Editing a nanobody against a DUF5615 protein

Target, a DUF5615 domain-containing protein from a Chloroflexota bacterium (possibly a single domain): MAAARLLLDAHIPKAVGEGLSRLGVAAVSVADWRGGDLRAADDATLLHAAAAEALVLVTFDLRTIPVLLKEWAETGQRHAGVVLVDDRTLRSGDVGPLVRALAGLVADVSADWTDRVVFLRKADPT

Starting binder, a nanobody: QVQLVESGGGLVQAGDSLRVSCAGSGFDFEHFLMGWFRQAPGKEREFVASIFIEFLDLYADSVRGRFTISRDNAESMMYLQMNSLKPEDTAVYYCAAQTEVFNIKSLLEYFDYWGQGTQVTVSS

Here is the predicted structure of the unmutated complex.
Amino acid sequence: MAAARLLLDAHIPKAVGEGLSRLGVAAVSVADWRGGDLRAADDATLLHAAAAEALVLVTFDLRTIPVLLKEWAETGQRHAGVVLVDDRTLRSGDVGPLVRALAGLVADVSADWTDRVVFLRKADPT
Amino acid sequence: QVQLVESGGGLVQAGDSLRVSCAGSGFDFEHFLMGWFRQAPGKEREFVASIFIEFLDLYADSVRGRFTISRDNAESMMYLQMNSLKPEDTAVYYCAAQTEVFNIKSLLEYFDYWGQGTQVTVSS
């Protein structure tokens, strides 16, 4: 399995992507991806685009994205993985914690992210 | 130390409703995939329903429209409301939970924790 490549929600600070890059994790923000073409795209368009490029979507959307994931599961549509973030666990501005949590989550390069959906957990303190 | 304890099974008539419950402890309940499975005599265990978060609930075709899965994260409880019960719904119903990583399309082989089961019997 190839290492996961992350697509970060447009509201996630650019510094998160930069921190991930310094740790060798491939990540791009929706704000910058394809020159920002998808910045205003609805969630369905974003999910389709992420799936087409084999990107793991990282999102704080716990309403619309889950509804789409249900529809996709019921209709047999495939995606390349989704990381849901509960803002009670990690806020979008928590740059260091987000970088550590995401890097830890994708550290196992043998993991298959096809159709995987997970909640992001805080990294261990040490 | 993950524990799952089912309750609410019993004997009912065809057409009746019944609600089974699962109490979870020892894990971050609200962020785990929870599911219901059932096993009828002489058959393999089969998927019934799963719920990851409020809007991501999935059902086996045989129960869609009749069964509703829900969870109460504050009380660490999961429920299966079973309406319009049929004799073919007779089975032991099992609560299941997946620890840290799940694939919502992968059912039986990825659940790490299982309850003891509760018997549901639907008489014709």

Numbering runs sequentially along each chain, not by an antibody scheme. The binder's CDR2 covers a largely hydrophobic site spanning the target's helix at Pro66 to Glu74, nearby Leu62, and the strand at Val117 to Phe119. CDR1 reaches target Asp86 and Arg88, and framework Arg64 pairs with target Glu74. All structures and binding outcomes here are computed, and none has been measured. Each variant is built on the best design so far, called the template.

1. I53L + V101W. In CDR2, Ile53 packs against target Leu62, Pro66 and Phe119; in CDR3, Val101 only grazes target Arg116. Of the two designs, the template is predicted to bind far better. Leu53 loses target Leu62. Trp101 reaches target Leu69, Lys70 and Val117, hydrogen bonding to the last through the backbone, while binder Phe52 and Leu56 give up contacts there. The bulky indole may displace CDR2 packing.

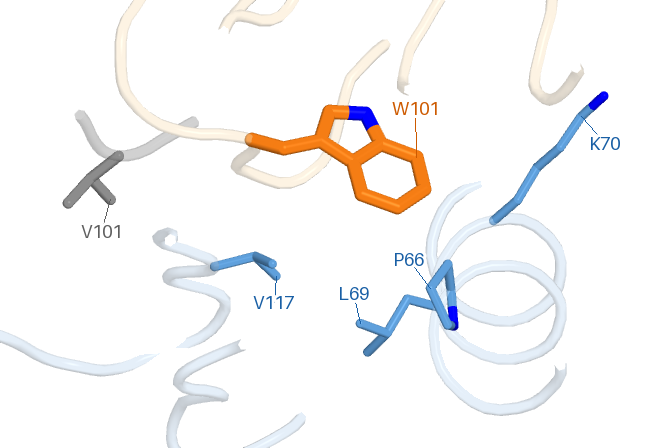
V101W near target Pro66, Leu69, Lys70 and Val117, with the old side chain gray, the new one orange and target residues blue. Dashes in these pictures mark polar contacts in a single prediction; a bond that most other predictions lack is treated as absent in the text.

2. F52M + V101M. CDR2's Phe52 rests on target Leu84, Val117, Val118 and Phe119, and Val101 skims target Arg116. The predicted effect on binding is favorable, and this variant becomes the template. Met52 keeps target Val117 and Phe119, while Met101 packs on target Val118 and makes a backbone hydrogen bond to Arg116. Flexible methionines may share the strand's surface more easily, though neither edit can be credited alone.

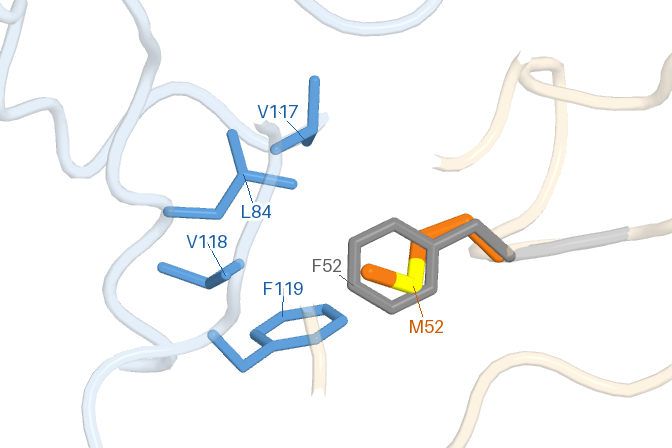
F52M beside target Leu84, Val117, Val118 and Phe119.

3. M52I + F102Y. Met52 covers target Val117 and Phe119, and CDR3's Phe102 lies on target Arg116. With these edits, modelled binding is weaker than the template's. Ile52 retains only target Phe119, Tyr102 hardly meets target Arg116, and binder Met101 loses its hydrogen bond. Shorter, branched isoleucine probably cannot span the strand as methionine does.

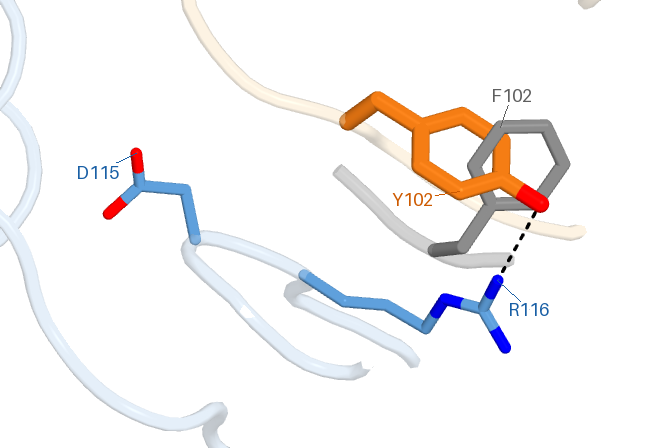
F102Y next to target Asp115 and Arg116.

4. D57P + F102Y. CDR2's Asp57 holds target Lys70 by a salt bridge and a backbone hydrogen bond; Phe102 packs on target Arg116. The template is by far the better predicted binder. The variant finds no reliable pose, so its contacts cannot be read. Proline has neither a charge nor a backbone NH and restricts the loop, which plausibly undoes the hold on the lysine.

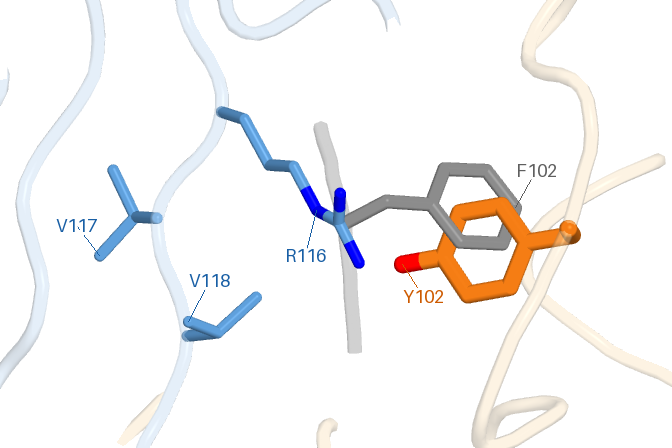
F102Y shown against target Arg116, Val117 and Val118.

5. L56R + K105R. CDR2's Leu56 sits on target Pro66, Leu69 and Lys70, while CDR3's Lys105 has no stable partner. The computed effect on binding is strongly unfavorable. The model cannot place this variant with confidence. Arg56 would bring positive charge into a hydrophobic patch beside the target's lysine, a likely mismatch.

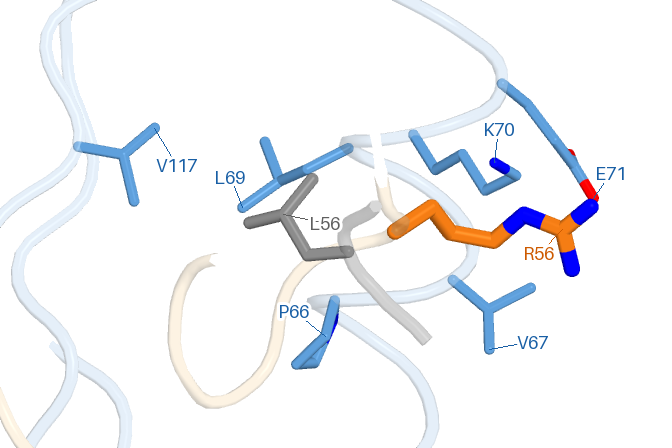
L56R among target Pro66, Val67, Leu69, Lys70, Glu71 and Val117.

6. H31N + K105R. CDR1's His31 hydrogen bonds to target Asp86 and packs against it and Phe119; Lys105 makes no lasting contact. The variant is predicted to engage the target much less well than the template. Asn31 leaves both partners for target Arg121. Arg105 gains a salt bridge with target Asp115 and a hydrogen bond to Gly76, but lies against like-charged Arg78. These peripheral gains apparently cannot replace a ring that supplies both packing and hydrogen bonding.

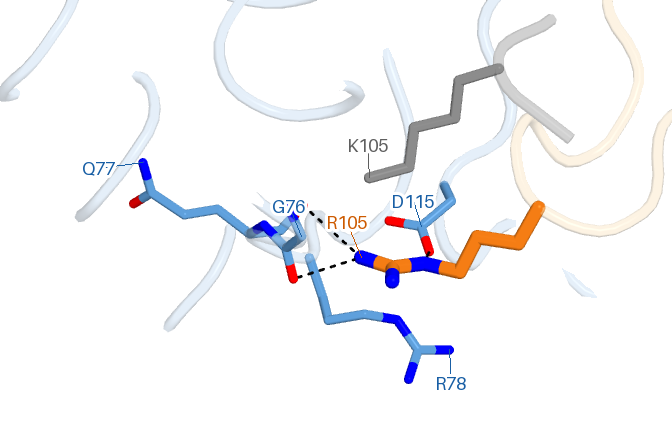
K105R near target Gly76, Gln77, Arg78 and Asp115.

7. H31D + F55I. His31 bridges target Asp86 and Phe119, and CDR2's Phe55 leans on target Val67. Of the two, the template is expected to bind much better. Asp31 forms a salt bridge with target Arg121, perhaps repelled by Asp86. Ile55 moves to target Arg63 and Pro66, and binder Ile53 and Met101 lose packing. As in variant 6, a new salt bridge does not appear to compensate for the histidine.

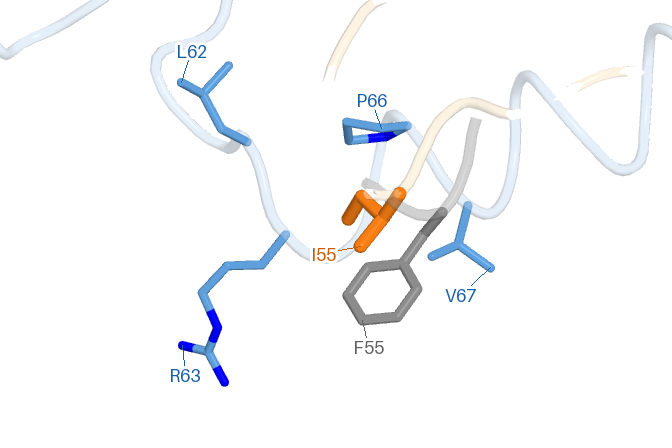
F55I beside target Leu62, Arg63, Pro66 and Val67.

8. D57Q + F102Y. Asp57 pairs with target Lys70, and Phe102 rests on target Arg116. The predicted effect is a large loss of binding. Gln57 still hydrogen bonds to the lysine but cannot form a salt bridge. Tyr102 stays on the arginine, while binder Ile53 and Leu58 lose packing. The charge at 57 probably matters, although the tyrosine may share the blame.

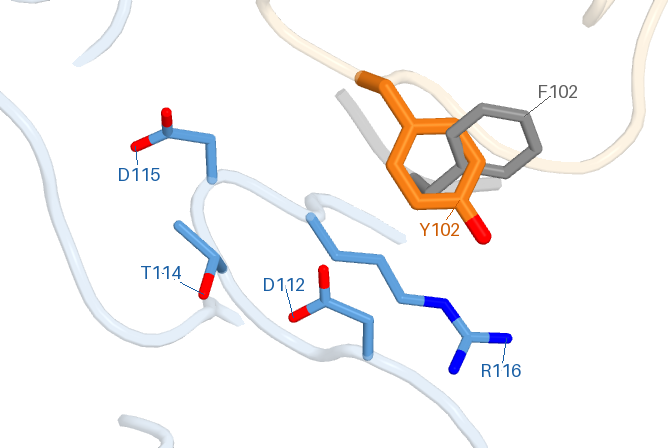
F102Y with target Asp112, Thr114, Asp115 and Arg116.

9. I53S + L58R. Ile53 fills the space between target Leu62, Pro66 and Phe119; CDR2's Leu58 lies along target Lys70 and Ala73. With these edits, modelled engagement falls far below the template's. Ser53 and Arg58 merely brush target Pro66 and Ala73, respectively. The pose shifts and binder Asp57 loses its backbone hydrogen bond, although binder Glu100 gains a salt bridge with target Arg116. Removing hydrophobic side chains on both sides of the loop likely unseats CDR2.

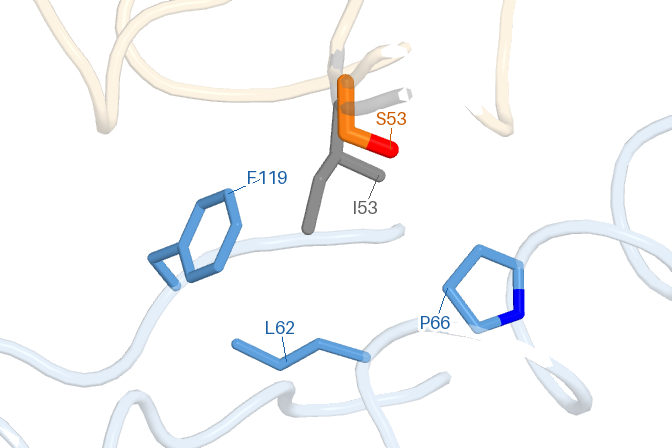
I53S facing target Leu62, Pro66 and Phe119.

10. D57Y + F102M. Asp57 is bonded to target Lys70, and Phe102 covers target Arg116. The better predicted binder is the template, by a wide margin. Tyr57 only packs on the lysine, without the salt bridge or backbone hydrogen bond. Met102 grazes target Asp115 and Arg116, and binder Met101 leaves target Arg116 and Val118. This again suggests that the lysine needs an acidic partner.

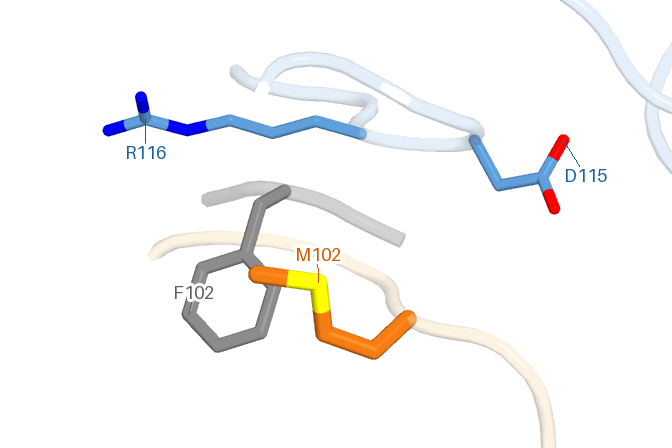
F102M near target Asp115 and Arg116.

11. M52I + K105Y. Met52 spans target Val117 and Phe119; Lys105 has no regular contact. The computed effect on binding is unfavorable. Ile52 now keeps only target Val117. Tyr105 packs on target Asp115, and binder Phe102 and Ile104 also gain packing. As in variant 3, isoleucine covers just part of methionine's patch, which may outweigh these additions.

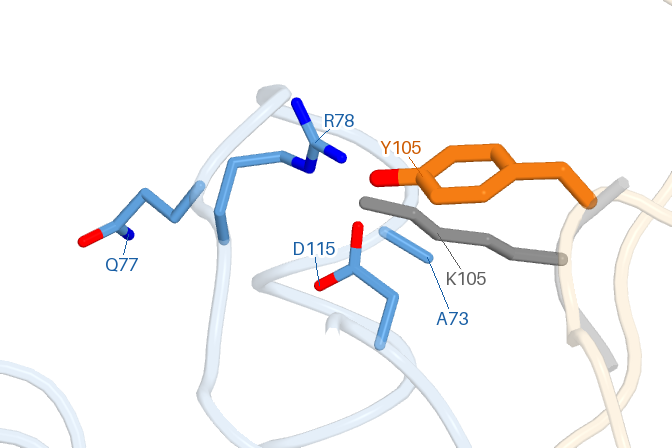
K105Y beside target Ala73, Gln77, Arg78 and Asp115.

12. T99N + F102M. In CDR3, Thr99 lightly touches target Arg121, and Phe102 packs on target Arg116. The variant is predicted to engage the target better and becomes the template. Neither new side chain makes more than glancing contact. Instead, binder Glu100 packs on target Arg116 and Val118 and forms a salt bridge with the arginine, while binder Met101 gives up those residues and lies against target Val117. The gain may come from this rearrangement of the loop. F102M also appears in variant 10, so the loss there probably owes more to D57Y.

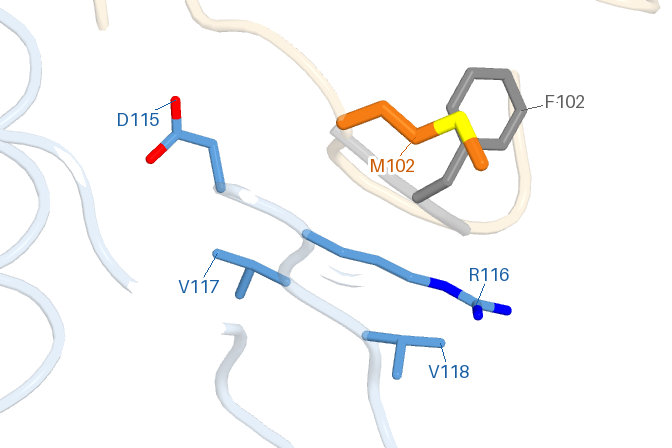
F102M with target Asp115, Arg116, Val117 and Val118.

13. F55W + L56H. Phe55 touches target Val67, and Leu56 packs on target Pro66, Leu69 and Lys70. Of the two, the template is predicted to bind far better. Trp55 adds target Leu62 and Arg63, and His56 keeps the leucine's partners, but binder Met52 loses target Val118 and binder Ile53 loses Leu62. The larger ring may crowd Ile53, and polar histidine probably suits this patch poorly.

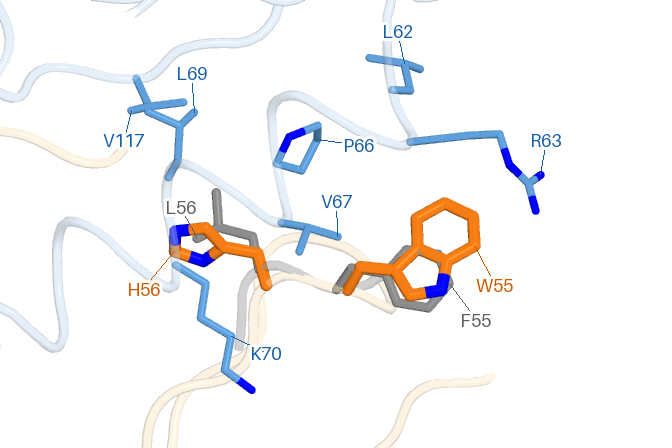
F55W and L56H along target Leu62, Arg63, Pro66, Val67, Leu69, Lys70 and Val117.

14. F55Y + L58V. Phe55 rests on target Val67, and Leu58 on target Lys70 and Ala73. The modelled effect on binding is unfavorable. Tyr55 keeps the phenylalanine's contact, but Val58 only skims the alanine. The simplest reading is that valine is too short to reach the helix, though a cost from the added hydroxyl remains possible.

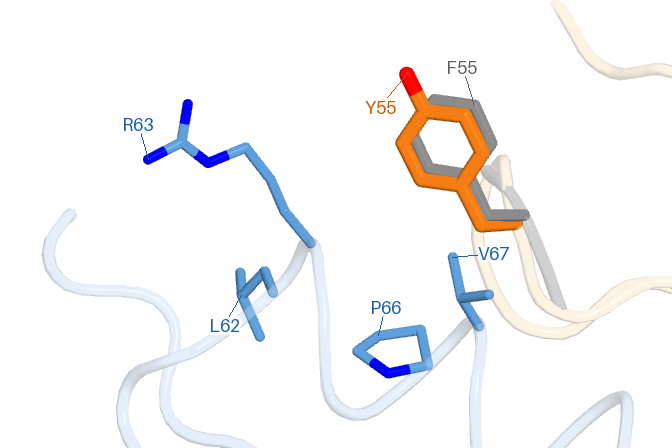
F55Y near target Leu62, Arg63, Pro66 and Val67.

15. F55I + I104V. Phe55 packs on target Val67; CDR3's Ile104 has no consistent partner. With these edits, predicted binding is weaker than the template's. Ile55 trades target Val67 for Pro66, and Val104 stays unengaged. Binder Ile53 loses target Leu62, as in variant 7, and the framework salt bridge to target Glu74 disappears. Isoleucine at 55 seems to change how CDR2 sits on the helix.

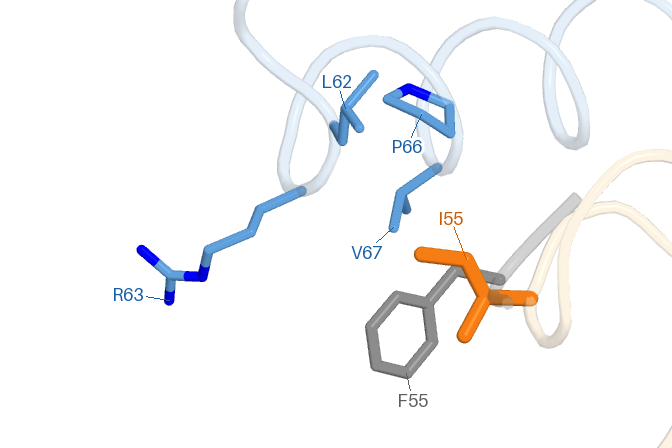
F55I against target Leu62, Arg63, Pro66 and Val67.

16. Y59R + I104Y. CDR2's Tyr59 grazes target Lys70, and Ile104 makes no stable contact. The template is much the better predicted binder. Arg59 puts like charge beside the lysine, Tyr104 packs on target Ala73, and the pose shifts. Binder Glu100 loses its packing, and binder Met101 loses its backbone hydrogen bond with target Val117. Repulsion, added bulk or both could pull CDR3 off the strand.

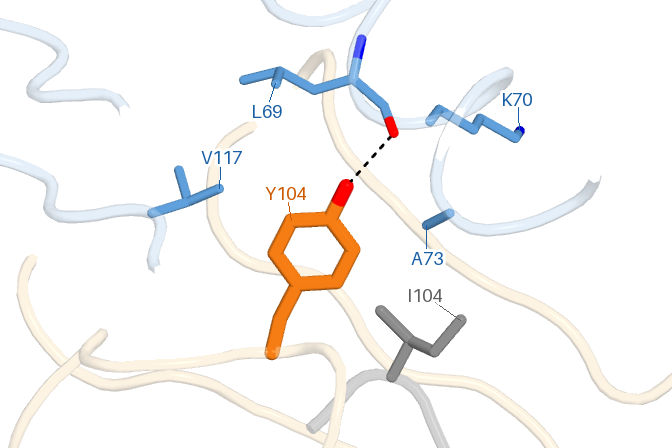
I104Y near target Leu69, Lys70, Ala73 and Val117.

The best design is variant 12, carrying F52M + T99N + V101M + F102M. It has a confidently modelled interface and is predicted to bind better than the starting nanobody.

Final sequence: QVQLVESGGGLVQAGDSLRVSCAGSGFDFEHFLMGWFRQAPGKEREFVASIMIEFLDLYADSVRGRFTISRDNAESMMYLQMNSLKPEDTAVYYCAAQNEMMNIKSLLEYFDYWGQGTQVTVSS

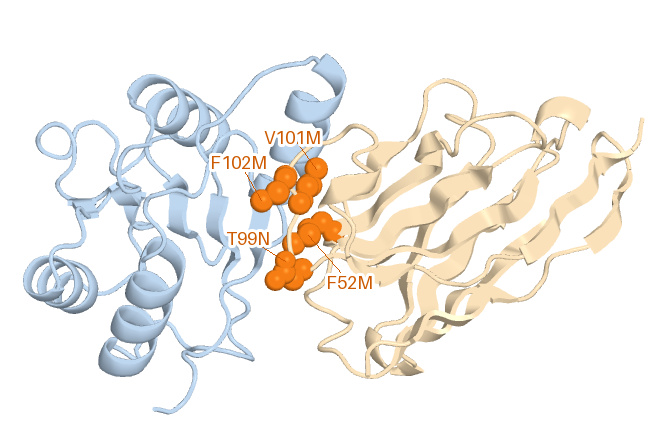
The final complex, with the target pale blue, the binder pale orange and side chains that differ from the start as orange spheres.

Because the edits come in pairs, preferences at single positions are inferences. The predictions favor a hydrophobic CDR2: Ile53 between target Leu62, Pro66 and Phe119, Phe55 on target Val67, and leucines at 56 and 58 along the helix. They also favor an acid at binder 57 for target Lys70, and histidine at binder 31 for target Asp86 and Phe119. Binder Glu30 and Arg64 keep their salt bridges with target Arg88 and Glu74.

Along the target's strand, the predictions favor flexible methionines at binder 52 and 101, with the latter pairing backbone to backbone with target Val117. Asn99 and Met102 accompany a CDR3 arrangement in which binder Glu100 meets target Arg116.

The models argue against positive charge near target Lys70, polar or shortened side chains at the hydrophobic CDR2 positions, isoleucine at binder 52, and larger rings at binder 55 or 101. Extra contacts from binder 104 or 105 bring no predicted improvement in any variant that makes them.